# Substitutions in a minibinder against the pEK499-p136 HEPN domain-containing protein

The target was the pEK499-p136 HEPN domain-containing protein from Mycobacteriaceae, possibly a single domain of it.

Target sequence: MDDLPDDFAIALGRLLYLGGLVEMRLDRCLVPAGEEPPRRGLSGARLVDELRKVEAPSALFVEIRDGYKEMHEFRNHLVHGAHNYANGSLWTWREPTGAKGTAAFSFRFDLTHLQEVAQSWRNLANAIQIELDQRERLTAPEPEPR

Starting 66-residue minibinder: MFFSDEFKEDLDTLLELLYLLEKIQEDGGKLDEELKEKLREIAKKNDDIGIFFSDNKVLVFVDFDN

Predicted starting complex, target first:
Amino acid sequence: MDDLPDDFAIALGRLLYLGGLVEMRLDRCLVPAGEEPPRRGLSGARLVDELRKVEAPSALFVEIRDGYKEMHEFRNHLVHGAHNYANGSLWTWREPTGAKGTAAFSFRFDLTHLQEVAQSWRNLANAIQIELDQRERLTAPEPEPR
Amino acid sequence: MFFSDEFKEDLDTLLELLYLLEKIQEDGGKLDEELKEKLREIAKKNDDIGIFFSDNKVLVFVDFDN
């Protein structure tokens, strides 16, 4: 039996958790303060399209939007690909749908790479929370003069 | 900037290869000479990519910083 080492499992679990957290927090950015987001949240390309529609975005929001655009494609690769652990690394594998064995693309990730990805996604999730907190702060009694 | 320069390079490589995979899929799994040439060009630019051709098959290996 080929078991995934605990540290790889933890790194992948963090990526799954952080991906959901990022998307949940971005859904909150799409609704006015004090309103609840729809129960059916957006993700992927649809979420990117809605983020681009935000008017007069903060500089931080622009960085968040662009970062999510790149993150969701990487997450989709990790979620939808075949995986195995071999030779100290996680391998993902892709073939063309409906192909007759014409091509196979294999990608190798070591633990350090997965941990760096998770840290990047954590940084993005934290930035979104800062953006949300700043939206709440703008309802305070003394906003900055124009 | 939430992504390191190293991760950004790996991401760009991954996305380019996934694009070519989609092209092969759209062509019904056929691997014509034009696609083979594009794969060779990508591998020439990137030491982390190994490509093996056999008849009408290709195997692509990508080693992300290992």
């Amino acid at each position: 039996m080929d078991d995934l080492p605990d540290d790889f499992a933890i790194a992948l679990g963090r990526l799954l958790y952080l991906g959901g957290l990022v998307e949940m927090r971005l859904d909150r950015c799409l609704v006015p303060a004090g309103e609840e987001p729809p129960r059916r949240g957006l993700s992927g390309a649809r979420l990117v399209d809605e983020l681009r529609k935000v008017e007069a975005p903060s500089a931080l929001f622009v960085e968040i939007r662009d970062g999510y655009k790149e993150m969701h494609e990487f997450r989709n690769h990790l979620v939808h690909g075949a995986h195995n652990y071999a030779n100290g690394s996680l391998w993902t594998w892709r073939e063309p749908t409906g192909a007759k064995g014409t091509a196979a693309f294999s990608f190798r990730f070591d633990l350090t790479h997965l941990q760096e990805v998770a840290q990047s996604w954590r940084n993005l999730a934290n930035a979104i929370q800062i953006e949300l907190d700043q939206r709440e702060r703008l309802t305070a009694p003394e906003p900055e003069p124009r | 900037m939430f992504f390191s320069d190293e991760f950004k390079e790996d991401l760009d490589t991954l996305l380019e290869l996934l694009y070519l995979l989609e092209k092969i899929q759209e062509d019904g799994g056929k691997l014509d000479e034009e696609l083979k040439e594009k794969l060779r060009e990508i591998a020439k630019k990137n030491d982390d990519i190994g490509i093996f051709f056999s008849d009408n098959k290709v195997l692509v290996f990508v080693d992300f910083d290992n």

The site combined a helical face, including target Glu70, Glu73 and Phe74, with a strand running from Ala103 to Phe109. The binder's N-terminal loop and first helix lay across the site, while its second strand paired with the target strand.

All structures and binding effects were computed, not measured. Each round was compared with the reference, the best design up to that point, initially the starting sequence.

## Round 1: L17W

In our computational screen, L17W was predicted to weaken binding. Leu17, in the binder's first helix, had rested against target Phe105. The variant could not be placed reliably, so its contacts were unknown, but the indole may have been too bulky for that space.

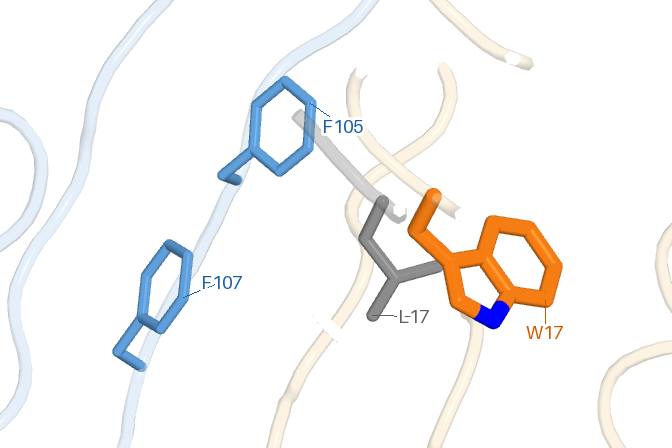
L17W near target Phe105 and Phe107, with the old side chain gray, the new one orange and target residues blue. Throughout, dashed lines are the polar contacts of just the one model drawn; the text counts only contacts that most of the models share.

## Round 2: V60L

For this binder, V60L hindered predicted binding. Binder Val60 had made backbone hydrogen bonds to target Ala104 and Ser106 and touched Phe105. No dependable complex emerged with leucine, which is longer and lacks the β-branching that suits valine to a strand.

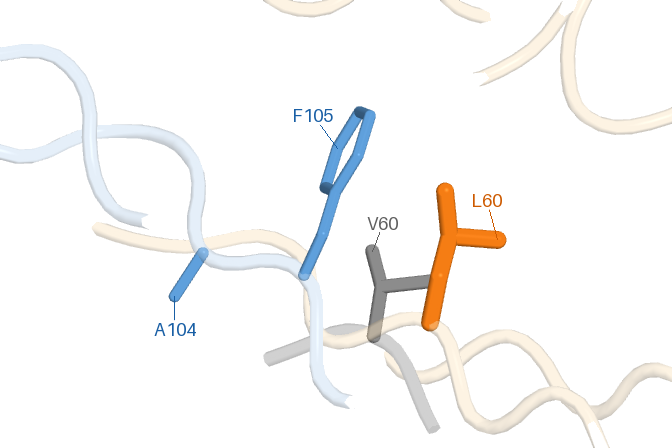
V60L beside target Ala104 and Phe105.

## Round 3: K8M

With K8M, recognition of the target was expected to deteriorate. Lys8, in the binder's first helix, had formed a salt bridge with target Glu70. Methionine has similar reach but no charge, a plausible cause, although the variant's position on the target remained uncertain.

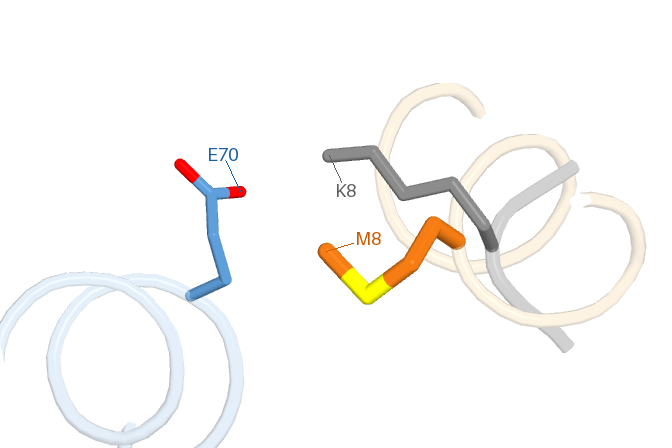
K8M beside target Glu70.

## Round 4: L15F + L17M

Predicted binding after L15F + L17M was worse than that of the reference. These leucines in the binder's helix had contacted target Glu73 and Phe105, respectively. Without a trustworthy model, the added ring could not be separated from the more flexible methionine as the cause.

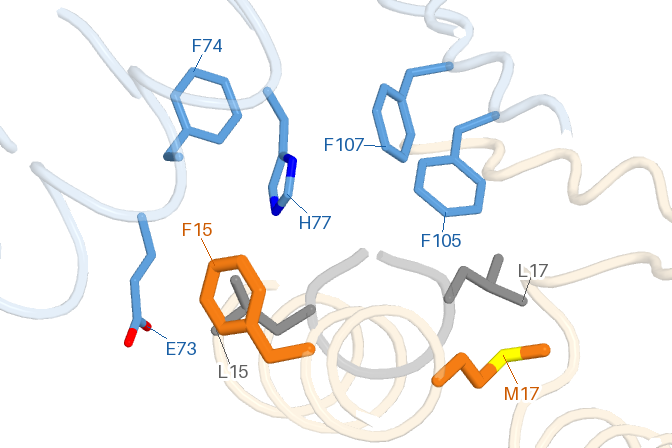
L15F + L17M with target Glu73, Phe74, His77, Phe105 and Phe107.

## Round 5: V58S

The calculations indicated that V58S would weaken binding. Val58, in the binder's pairing strand, had touched target Ala103 and made backbone hydrogen bonds to Thr102 and Ala104. The variant had no well-defined binding mode. A hydroxyl may have been poorly accommodated beside the alanine methyl group.

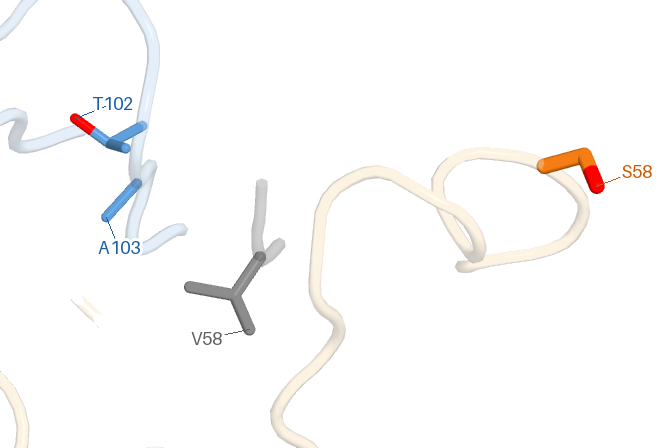
V58S, laid onto the earlier design's pose, near target Thr102 and Ala103.

## Round 6: L15F + L59F

For this binder, L15F + L59F was predicted to be roughly binding-neutral. Binder Phe15 retained the contact with target Glu73, while Phe59, in the strand, kept Ala104 and reached Trp93. Elsewhere, the salt bridge from binder Lys8 to target Glu70 disappeared and helix contacts shifted from target Phe74 and His77 toward Pro96, Ala103 and Phe105. Gains and losses may have cancelled, and neither substitution was carried forward.

The tolerance of Phe15 here cast suspicion on L17M in round 4, without proving it responsible.

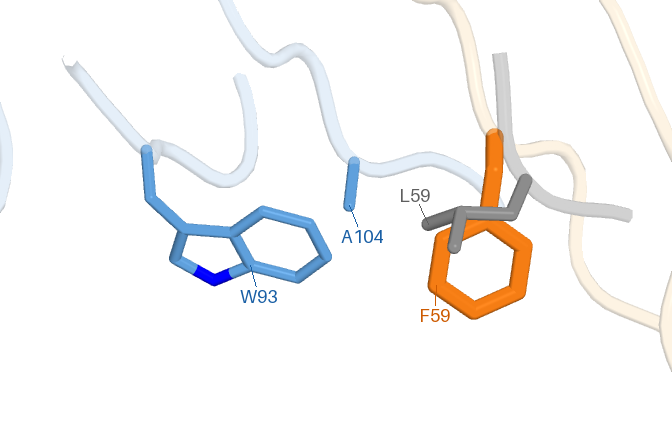
L59F near target Trp93 and Ala104, with the old binder laid onto the new pose.

## Round 7: I24E + F64V

Under I24E + F64V, modelled recognition of the target deteriorated. Ile24, in the binder's helix, had touched target Pro96. Binder Phe64, just past the strand, had contacted target Phe107, Phe109 and His113. The complex could not be modelled reliably. Adding charge at a nonpolar contact or removing a ring from an aromatic cluster could each have been costly.

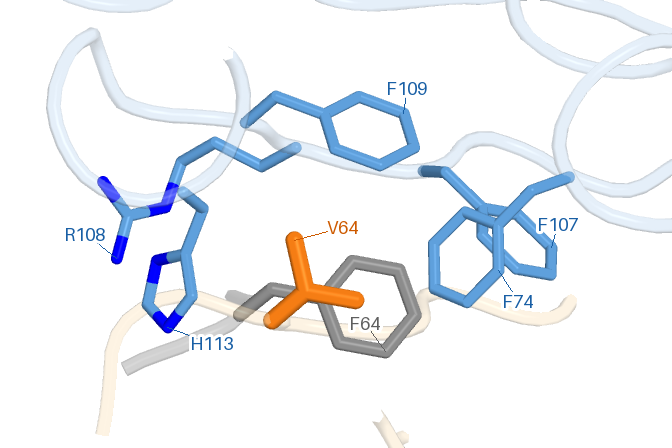
F64V among target Phe74, Phe107, Arg108, Phe109 and His113.

## Round 8: V58Q

Binding after V58Q was computed to be worse than that of the reference. Glutamine replaced the binder valine adjoining target Ala103, and again no convincing placement resulted. Serine and glutamine differ in size but are both polar, suggesting that polarity was the shared problem.

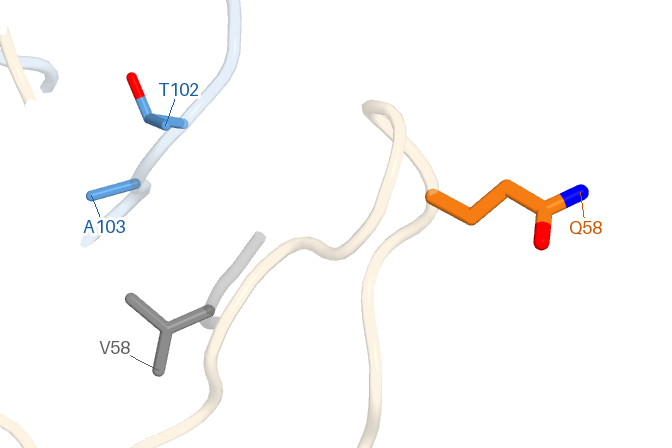
V58Q, laid onto the earlier design's pose, near target Thr102 and Ala103.

## Round 9: L18V + L21W

In our screen, L18V + L21W was predicted to weaken binding. In the binder's helix, Leu18 had touched target Arg94, and Leu21 had nestled against Arg94, Glu95, Pro96 and Phe105. The new arrangement was unresolved. Valine is less suited to helices and tryptophan might have crowded the target loop, but neither was tested alone.

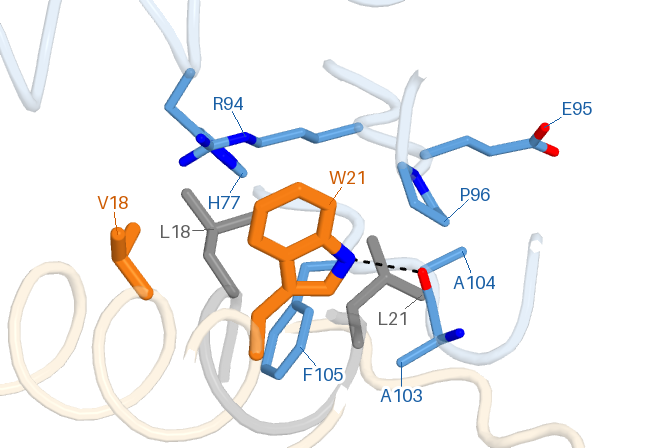
L18V + L21W with target His77, Arg94, Pro96 and Phe105.

## Round 10: D65A

For this binder, D65A greatly helped predicted binding. Asp65, in the binder's C-terminal loop, had only grazed target Asp110 and His113. Ala65 formed a backbone hydrogen bond with target Arg108 and settled against Arg108, Phe109 and Asp110. Removing a carboxylate near Asp110 probably relieved repulsion and let the strand pairing extend.

The binder's helix also gained contacts with target Pro96 and Phe105, although Leu14 lost those with target Phe74 and His77. The variant became the reference.

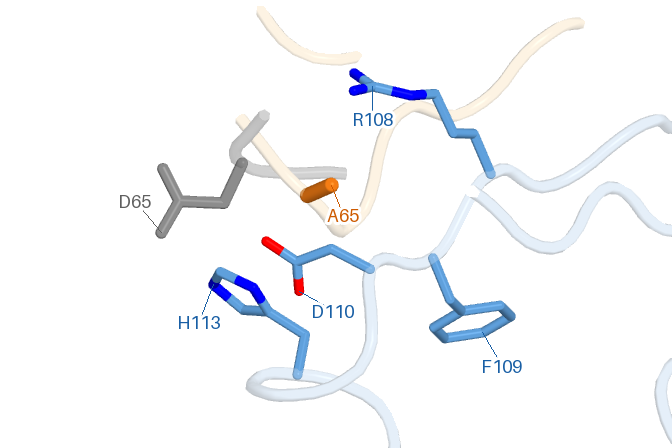
D65A beside target Arg108, Phe109, Asp110 and His113.

## Round 11: V58A + L59F

With V58A + L59F, recognition of the target was expected to improve. Binder Ala58 gave up the contact with target Ala103 but preserved the backbone hydrogen bonds, and Phe59 touched Ala104 as leucine had. Nearby, binder Lys57 gained a salt bridge to target Glu95 and a contact with Ala103.

Alanine's acceptability fitted the idea that polarity, more than lost bulk, had hurt at position 58. Neither substitution could be credited alone, and both joined D65A in the reference.

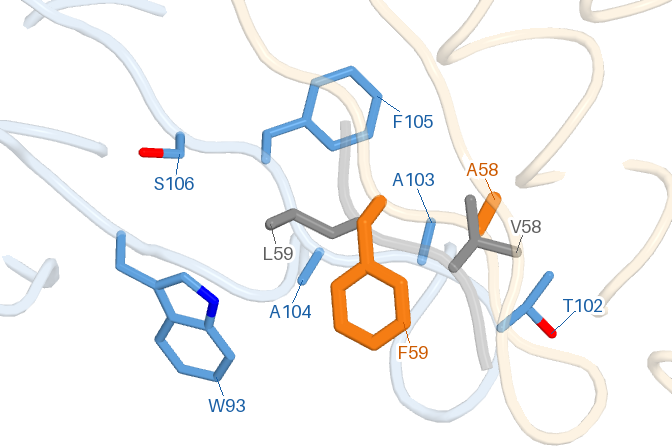
V58A + L59F along target Thr102 to Ser106, with Trp93.

## Round 12: V60F

Predicted binding after V60F was worse than that of the reference. Binder Phe60 kept the backbone hydrogen bonds and the contact with target Phe105, and additionally reached Ala103. These contacts did not explain the decline. Together with V60L, the result suggested that this strand position preferred a compact, β-branched residue.

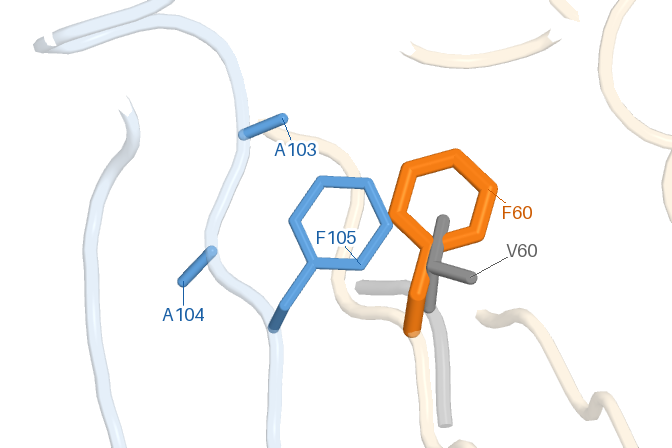
V60F beside target Ala103, Ala104 and Phe105.

## Round 13: A65G

The screen predicted that A65G would weaken binding sharply. Binder Gly65 retained the backbone hydrogen bond to target Arg108 but lost alanine's close fit against Arg108, Phe109 and Asp110. The binder's helix also lost contacts with target Pro96 and Phe105. Removing aspartate's charge thus appeared insufficient: the methyl group probably supplied both contact and backbone restraint.

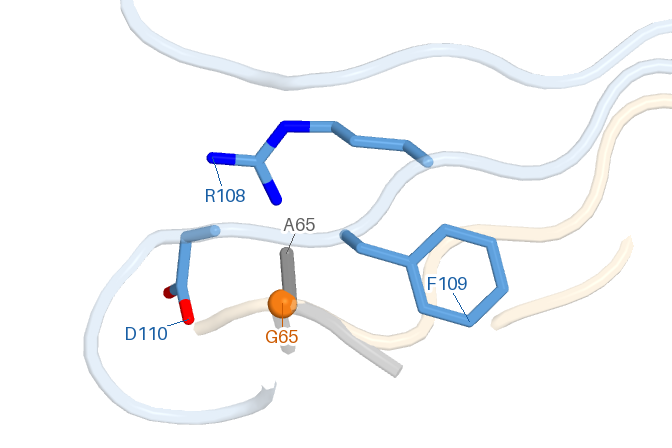
A65G beside target Arg108, Phe109 and Asp110.

## Round 14: L14F

For this binder, L14F helped modelled binding by a large margin. Leu14, in the binder's helix, had touched target Phe105 and Phe107. Phenylalanine kept both and added Glu73 and Phe74, apparently bridging the aromatic residues of the target's strand and helix.

Binder Leu15, Leu17 and Leu18 also gained contacts, while Glu22 and Gln25 lost some with the target loop from Gly98 to Lys100. L14F was added to the reference.

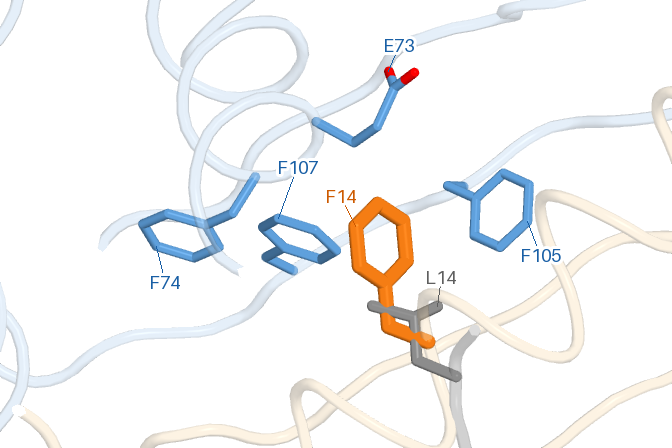
L14F among target Glu73, Phe74, Phe105 and Phe107.

## Round 15: F7I + L11V

With F7I + L11V in the binder's helix, recognition was predicted to deteriorate. Unlike Phe7, Ile7 missed target Met71 and Phe74, keeping Val117 and reaching Glu116. Val11 kept leucine's contacts with target Glu70 and Phe74 and added Met71. Binder Phe14 lost target Phe105, and binder Glu6 approached the like-charged target Glu116. The smaller, β-branched residues may have reseated the helix, though their individual shares were unknown.

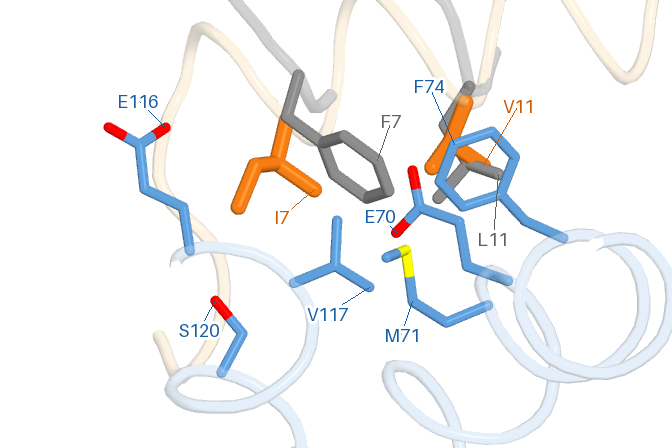
F7I + L11V with target Glu70, Met71, Phe74, Glu116, Val117 and Ser120.

## Round 16: F3L

Binding after F3L was computed to be worse than that of the reference. Phe3, in the binder's N-terminal loop, had covered target Gly67, Met71 and Ser120, whereas leucine reached only Met71. A broad ring probably filled the shallow space over the glycine better.

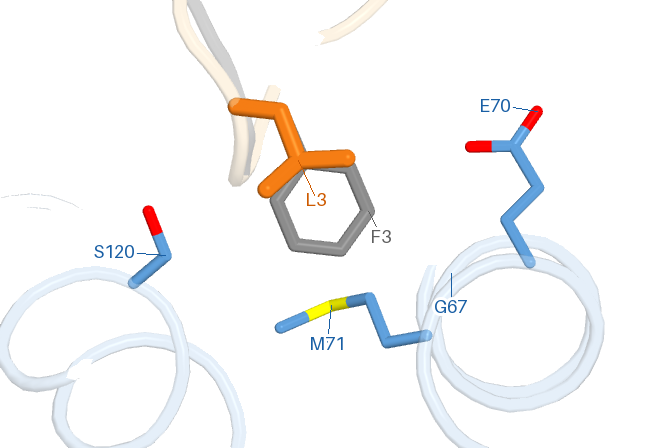
F3L near target Gly67, Glu70, Met71 and Ser120.

## Round 17: L11V + Y19R

In our computational screen, L11V + Y19R was predicted to weaken binding substantially. In the binder's helix, Val11 kept target Phe74 but lost Glu70, while Arg19 replaced tyrosine's contact with target Glu73 with a salt bridge. Binder Phe14 and Leu18 both lost target Phe105, and Leu18 also lost Pro96. The new charge pair apparently could not offset these losses. L11V was common to this round and round 15, but was never isolated.

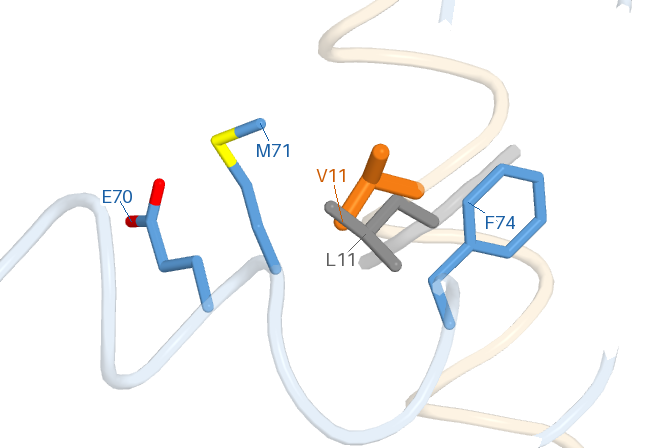
L11V near target Glu70, Met71 and Phe74.

## The final design

The best design, from round 14, carried L14F + V58A + L59F + D65A. It was predicted to bind far better than the starting design, with a confidently modelled interface.

Final sequence: MFFSDEFKEDLDTFLELLYLLEKIQEDGGKLDEELKEKLREIAKKNDDIGIFFSDNKAFVFVDFAN

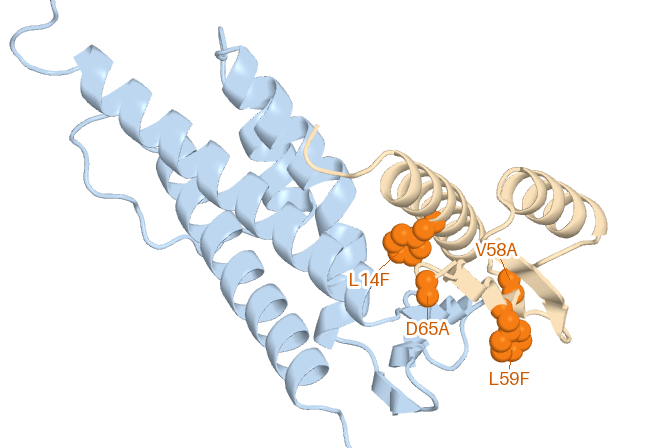
The final complex, with the target pale blue, the binder pale orange and side chains differing from the start as orange spheres.

## What this target wants from a binder

The predictions favored a binder strand paired with target Thr102 to Arg108, beside a helix covering the target's aromatic residues. The clearest preferences were phenylalanine at binder position 14, bridging target Phe74, Phe105 and Phe107, and alanine at 65, where aspartate and glycine both fared much worse.

Along the binder's strand, they favored a small nonpolar residue at 58, valine at 60 and, in combination with Ala58, phenylalanine at 59. Binder Phe3 suited the surface over target Gly67, and Lys8 complemented target Glu70. Binder Phe2, Phe7 and Phe64 and the leucines at 11, 17, 18 and 21 supplied further hydrophobic contact, although of these only position 17 was varied alone. Binder Lys57 and Asp63 paired with target Glu95 and Arg108 but went untested.

The predictions argued against polar residues at binder position 58, larger ones at 60, tryptophan at 17, and leucine in place of Phe3. They also disfavored the combinations that trimmed the binder's helix face at 7 and 11, even when one added a salt bridge.